Reshaping a minibinder against flagellar assembly protein H

The target was flagellar assembly protein H from Clostridium, or possibly one domain of it. Its site was a long, largely hydrophobic surface formed by several helices, together with a strand near the C terminus.

Target sequence: MLSSYKVIKNHSVIEKGKKEINTEYVIEKNEEIEELEEKKAKSFMESYEALARAILENARRQRDEILVSAHSDAQRIEQEAYEKGYSEGEMSGREEGIAKANTYYEEVKDRTEKECEVLKKNAEKILYSAKQEYIKYMKEKQEDIKSLIISITESILKREIKDKDGITSMVLDAMETVEKSKTIIVRCNSVYIEDLKEKLEVWKNRSVFRGEVFVVPDDNLEEGNAEIQRENGKIVVSVTEAIKKVKEIIETS

The binder had 94 residues, arranged as three helices and a short strand that paired with the target's.

Starting binder: GAEEELREKVDEALNLDTSPHQEAFAESVQRAERRGERGIRRGDRRAREQLREAIEEAQEEQVDAIEEEALRLLEEVEEAIAPLVKELAITVES

Structure prediction before any mutation:
């Protein structure tokens, strides 16, 4: 039974983003591969997050310092201009001070708007860079992902061979196609004989099969292999050949 | 057949389409930018920090979503292997 296996890759390396991914299948190679992939993914995401944060923090700090200073300067200039114009004796000084303050305010307002646009453009560059780096990372990881899938395939099939239920289940599935035969000889490695006899007796009692079934040990057959011989041919069951074909399918994808 | 299903699932896992996750990240950043711009115009001194926090959260959400999808795709590949093994393991000869 494939139980939960965890893709522990990208186990959250940012302090807030820890994540644990659970799967129902656990295989020993898979656990080792999951740990390696998690470490690589954590390193990538840590670098990406650090770069984005550093760029954004610098832009924010620069903008905030300028805006606050400019607003403070505008208020100070306006106040000084009011005070100076009034003490120098007339409305002419006050009007000049107000004009200077308004001019300064408009200049700061224009700079603030331009800096907001720069901040927006910088954020857009962050988005683009993050996308390109991720695409590049995923392309580099495709061969690792293929190797992981192949390793999972091998682990599953080795478990099917080691667990007698795997090969005998496949023999039982093949028996569904022979219900019209008179005599069936099932050959398999001696390690499966007792389990297979028991299951085939259950199958014979539940099926419409009316003939004879003989289970014969054949140690020339490797573990994971069996043969079902019938009047008009044979059915070959081979887990080893199946895994070879599955690997070829994966490698040509 | 089972072979076609396995090829499809392997192709999906090898060529994980991150476009939806990248679009979601971009939408989150755009919303954060608009909020930051409004904060700047109001003189909100926290606008910079809020923008930084929003981008960090969007990055976490992107990473989590991609990891979850990758895990799901690997589980689908594993599920596709079993029926193909049964099909390929059984050969009828005359």
């Amino acid at each position: 039974m494939l139980s939960s296996y965890k893709v522990i890759k990208n186990h959250s390396v940012i302090e807030k983003g820890k994540k644990e991914i659970n799967t129902e299948y656990v295989i020993e190679k898979n656990e080792e591969i999951e740990e390696l992939e998690e470490k690589k993914a954590k390193s990538f995401m840590e670098s990406y997050e650090a770069l984005a944060r550093a760029i954004l923090e610098n832009a924010r700090r620069q903008r905030d310092e300028i805006l606050v200073s400019a607003h403070s300067d505008a208020q100070r200039i306006e106040q000084e201009a009011y005070e100076k114009g009034y003490s120098e004796g007339e409305m002419s000084g006050r009007e000049e001070g107000i004009a200077k303050a308004n001019t300064y305010y408009e200049e700061v307002k224009d700079r603030t708007e331009k800096e907001c646009e720069v901040l927006k453009k910088n954020a857009e560059k962050i988005l683009y860079s993050a996308k390109q780096e991720y695409i590049k990372y995923m392309k580099e990881k495709q061969e690792d992902i293929k190797s992981l899938i192949i390793s999972i395939t091998e682990s599953i099939l080795k478990r099917e061979i080691k667990d007698k239920d795997g090969i005998t289940s496949m023999v039982l599935d093949a028996m569904e196609t022979v219900e019209k035969s008179k005599t069936i000889i099932v050959r398999c490695n001696s390690v499966y004989i007792e389990d297979l006899k028991e299951k085939l007796e259950v199958w014979k009692n539940r099926s419409v099969f009316r003939g004879e079934v003989f289970v014969v040990p054949d140690d020339n057959l490797e573990e994971g292999n069996a043969e079902i011989q019938r009047e008009n041919g044979k059915i070959v069951v081979s887990v080893t050949e199946a895994i070879k074909k599955v690997k070829e399918i994966i490698e040509t994808s | 057949g089972a072979e076609e299903e396995l090829r499809e699932k392997v192709d999906e896992a090898l060529n994980l389409d991150t476009s939806p996750h990248q679009e979601a990240f971009a939408e989150s950043v755009q919303r954060a930018e608009r909020r930051g711009e409004r904060g700047i115009r109001r003189g909100d001194r926290r606008a910079r920090e809020q923008l930084r926090e929003a981008i960090e959260e969007a990055q976490e959400e992107q990473v989590d979503a991609i990891e979850e999808e990758a895990l799901r795709l690997l589980e689908e590949v594993e599920e596709a292997i079993a029926p193909l093994v049964k099909e390929l393991a059984i050969t009828v000869e005359s």

All structures and binding effects here were computed, and confirming them would take experiments.

Round 1 swapped L to F at position 51, in the binder's third helix, and the computed result was tighter binding. The leucine had rested against target R60, whereas the phenylalanine, in a shifted pose, lay on target L119 and A123. That nonpolar patch plausibly suited an aromatic ring well enough to offset losses elsewhere, including the salt bridge from binder R48 to target D64. This variant became the parent, the design on which further swaps were made.

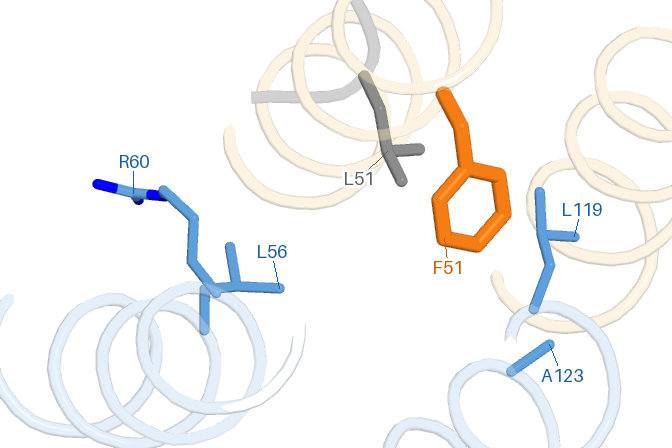
L to F at position 51, with the old side chain gray, the new one orange, and target L56, R60, L119 and A123 blue. Each close-up shows one of several predicted models, with close polar atoms joined by dashes; some don't hold up in repeat predictions, and the text doesn't count them.

Round 2 combined V to L at position 29, E to L at 75 and E to Q at 93. As modelled, this variant bound less tightly than the parent. The binder moved: position 29, in its second helix, left target A123 and L127 for target L51, while the previously unengaged position 75 met target L2 and Y5. Q93 preserved the strand contacts, but binder L14 lost its backbone hydrogen bond to target Q142. The displacement may have been the cost, though no single swap could be blamed.

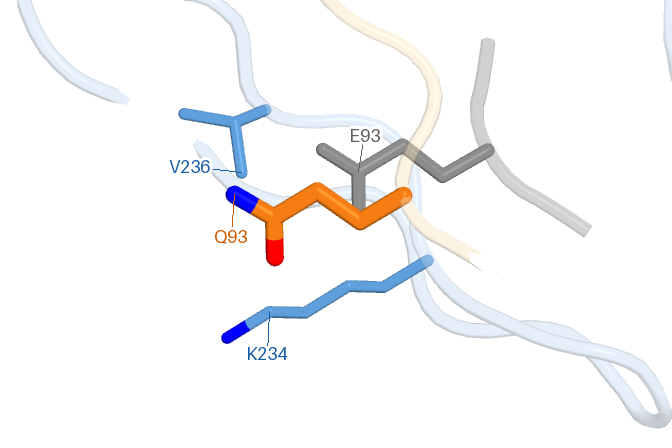
E to Q at position 93 beside target K234 and V236, with the old binder laid onto the new pose.

Round 3 swapped L to P at position 16 and E to L at 33. On this prediction, the pair would strengthen binding. In the binder's loop, L16 had only grazed target M138, and proline settled against it, perhaps also stiffening the backbone. In the second helix, E33 had leaned on target K120, while leucine reached L119 and A123 too, adding nonpolar cover to the patch used by binder F51. Either swap could have supplied the gain, and both were carried forward.

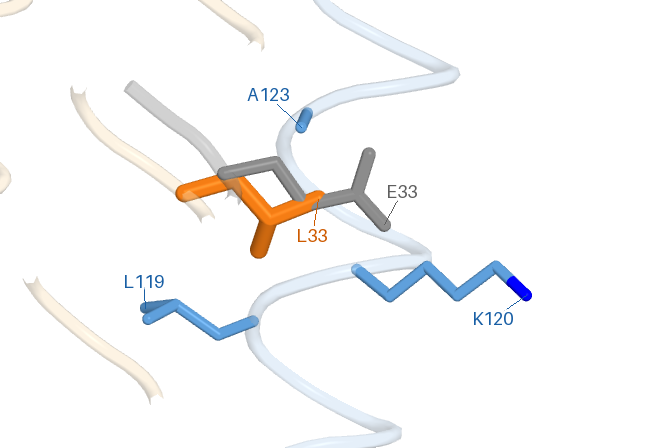
E to L at position 33, with target L119, K120 and A123.

Round 4 swapped E to D at position 67, in the third helix, for which the calculation gave weaker binding. The glutamate had no steady partner, and aspartate gained a hydrogen bond to target Y137 and a salt bridge to K141. However, the pose changed, and binder I81 and L84 came off target V246. New polar contacts, which must compete with water, apparently did not repay the lost hydrophobic packing.

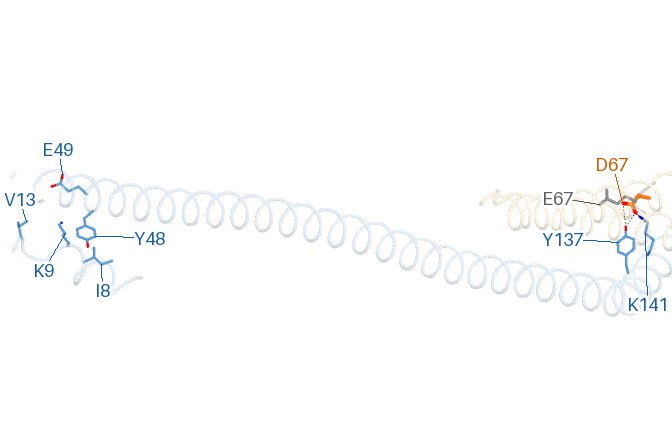
E to D at position 67, with target residues including Y137 and K141.

Round 5 swapped T to P at position 18. Taken alone, this variant was expected to bind about as tightly as the parent, and it was not kept. Both residues sat against target Y134. Proline is often tolerated at the start of a helix, which was where this one lay.

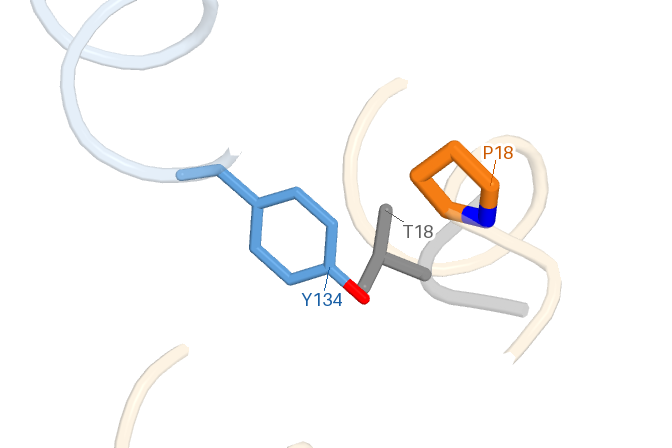
T to P at position 18, beside target Y134.

Round 6 made three swaps in the third helix: F to W at position 51, L to A at 74 and I to L at 81. Together they were predicted to weaken binding. Tryptophan kept target L119 and A123 and added N122 and I126. But where L74 had covered target L148 and I149, alanine scarcely reached L148. Position 81 traded target I156 and V246 for I149 and I152, and binder L84 also lost V246. Those losses offered a likely explanation, leaving the tryptophan's own effect unknown.

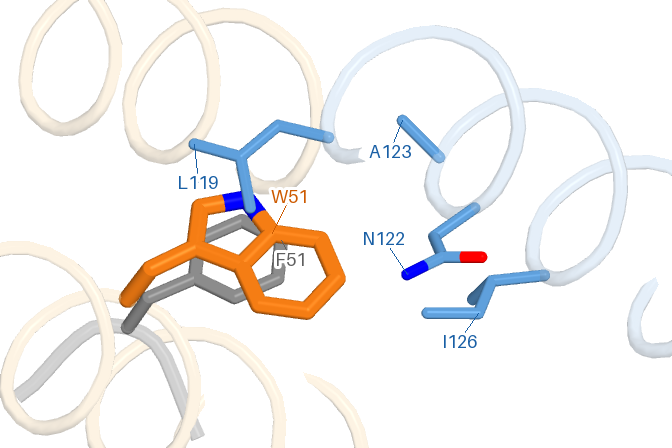
F to W at position 51, with target L119, N122, A123 and I126.

Round 7 paired A to S at position 82 with E to V at 93, and computed binding was essentially unaltered, so the parent stood. Position 82 had no lasting contact either way. Valine gave up the salt bridge to target K234 and the contact with V236, but kept the backbone hydrogen bond to K234. The backbone pairing seemed to matter more than the side chain, although a new salt bridge from binder R41 to target E113 may have compensated.

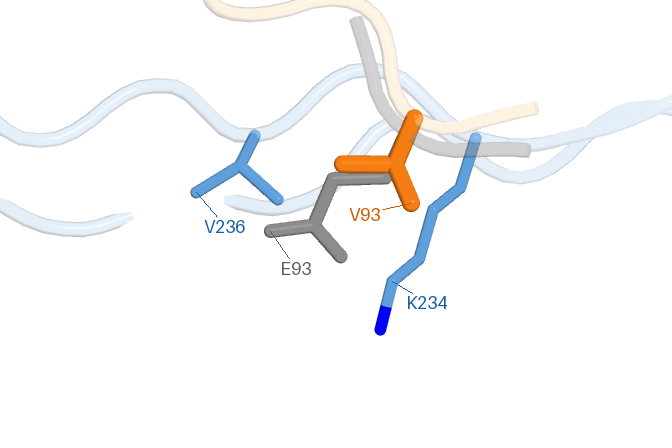
E to V at position 93, with target K234 and V236.

Round 8 swapped R to V at position 7, E to I at 75 and I to F at 81. The resulting variant was expected to bind less tightly than the parent. In the first helix, valine still met target I249 but could not make arginine's hydrogen bond to T252. Position 75 remained unengaged. F81 lay on target I149 instead of I156 and V246, the pose shifted, and binder L84 again left V246. The ring may have been too bulky there, but it was not tested separately.

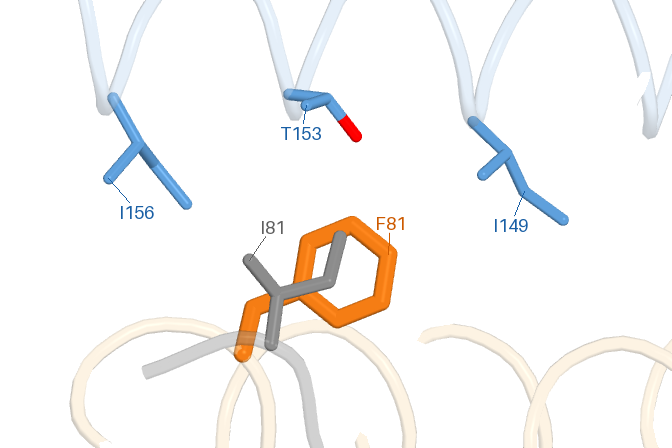
I to F at position 81 near target I149, T153 and I156, with the old binder laid onto the new pose.

Round 9 swapped I to V at position 55, in the third helix. On this prediction, binding would be little different, and the parent was retained. Both side chains touched target I126, suggesting that isoleucine's extra carbon was dispensable.

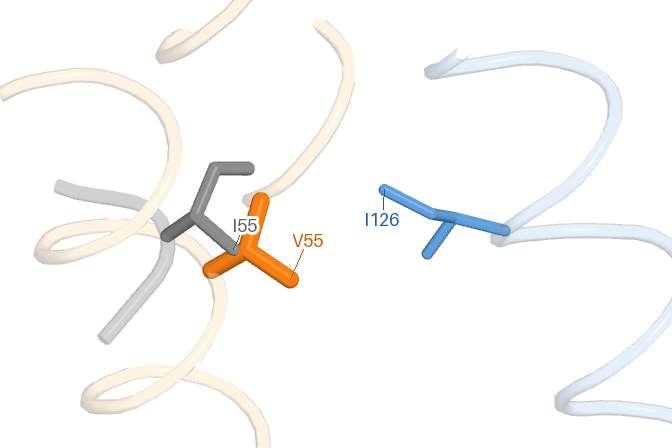
I to V at position 55, beside target I126.

Round 10 swapped V to L at position 85, late in the third helix, and computed binding stayed about level. Valine had skimmed target M170, V239, A242, I243 and V246, whereas the longer leucine pressed against M170, A242 and I243. Why closer packing brought no gain was unclear, and the swap was dropped.

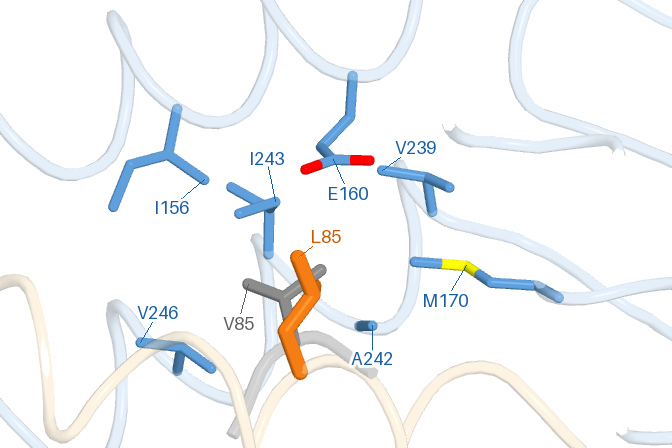
V to L at position 85, with target residues including M170, A242 and I243.

Round 11 combined V to L at position 29 with L to S at 71. As modelled, the variant held the target less tightly than the parent did. Position 29 kept target A123 and L127, position 71 had no steady contact before or after, and binder A26 gained L127 as the pose moved. These contacts did not explain the decline.

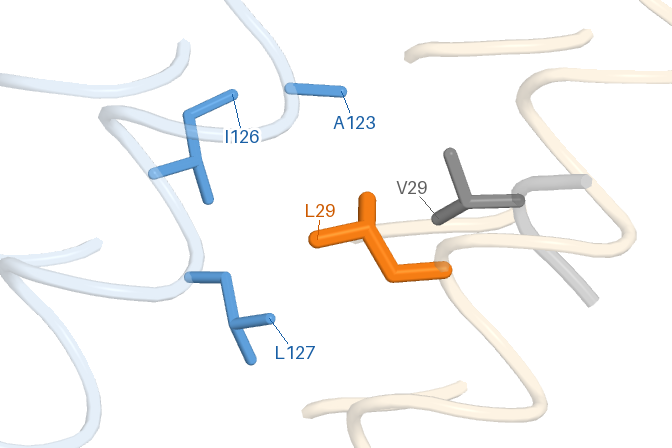
V to L at position 29, with target A123, I126 and L127.

Round 12 swapped L to V at position 71, which was predicted to make binding weaker. Neither residue engaged the target steadily, yet binder I81 and L84 lost target V246 and the first helix rearranged its contacts. Valine, like serine, favors a helix less than leucine does, so L71 may have supported the interface indirectly by steadying the third helix.

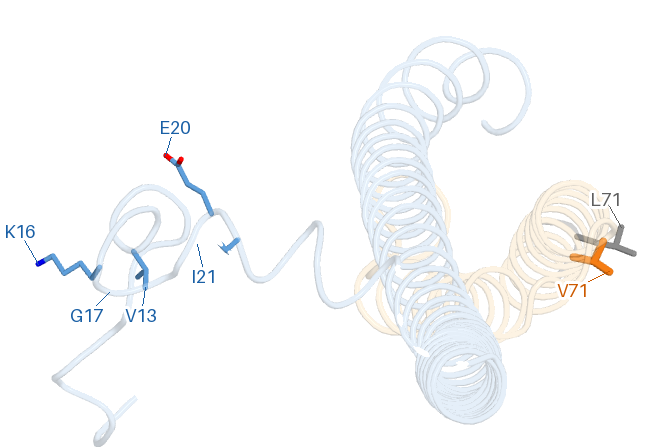
L to V at position 71, with target V13, K16, G17, E20 and I21.

Round 13 swapped T to P at position 18, I to V at 55 and P to A at 83. The calculation gave tighter binding, and all three were carried forward. P18 stayed on target Y134, V55 stayed on target I126, and position 83 had no regular partner in either form. Elsewhere, binder Q22, A26 and R41 gained target K131, L127 and E113 respectively, while binder L74 lost I149. The first two swaps had each been neutral alone, so removing a helix-disrupting proline at 83 was a plausible cause, though a joint effect remained possible.

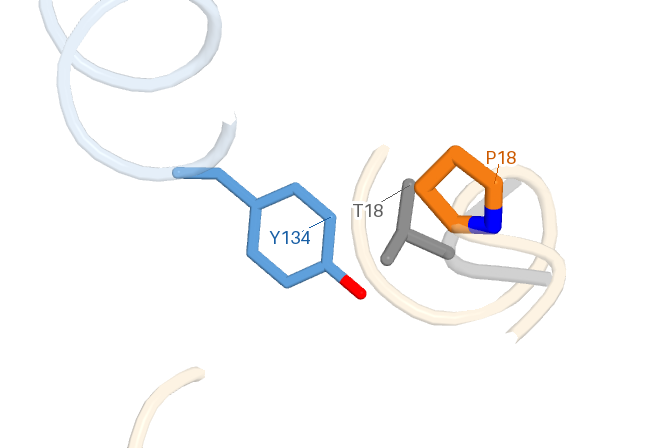
T to P at position 18, with target Y134.

Round 14 swapped P to L at position 16, P to T at 18 and L to Q at 33. Taken as a whole, the variant was expected to bind less tightly than the parent. Position 16 exchanged its packing against target M138 for a backbone hydrogen bond to Y134, which binder T18 still touched. Glutamine kept target K120 and A123 but lost L119. This fitted round 3, again without separating position 16 from 33.

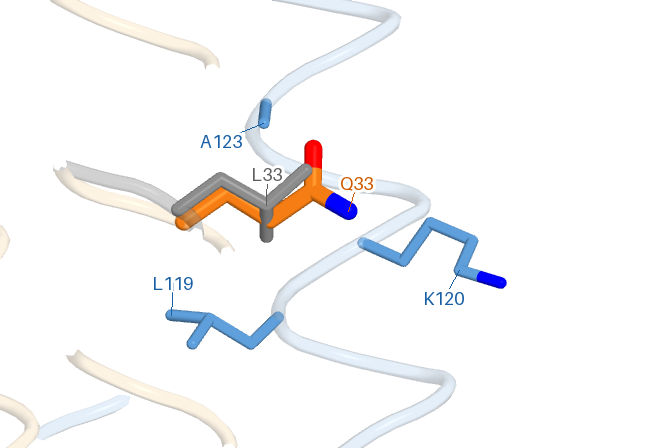
L to Q at position 33 near target L119, K120 and A123, with the old binder laid onto the new pose.

The best design came from round 13 and was predicted to be far better than the start. It carried P16, P18, L33, F51, V55 and A83.

Final binder: GAEEELREKVDEALNPDPSPHQEAFAESVQRALRRGERGIRRGDRRAREQFREAVEEAQEEQVDAIEEEALRLLEEVEEAIAALVKELAITVES

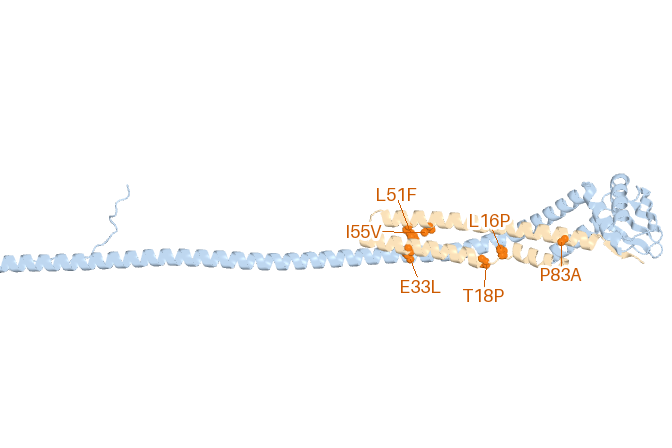
The final complex, with the target pale blue, the binder pale orange, and side chains that differ from the start as orange spheres.

Overall, the predictions favored nonpolar cover along target L119, A123, I126 and L127, supplied by binder F25, V29, L33, F51 and either valine or isoleucine at 55, with binder P16 on target M138. Further along, they favored aliphatic side chains: binder L74 on target L148, and I81 and L84 on target V246. Binder L14 held a backbone hydrogen bond to target Q142, and binder A89, T91 and E93 paired with the target strand through their backbones, with some side-chain freedom at 93. Helix-friendly residues at 71 and 83 appeared useful even without direct contact.

The clearest thing to avoid was any change that drew the third helix off target V246, even in return for a salt bridge. Leucine at 29, a polar residue at 33, alanine at 74 and replacements for I81 also accompanied weaker predicted binding, although each was seen only alongside other differences.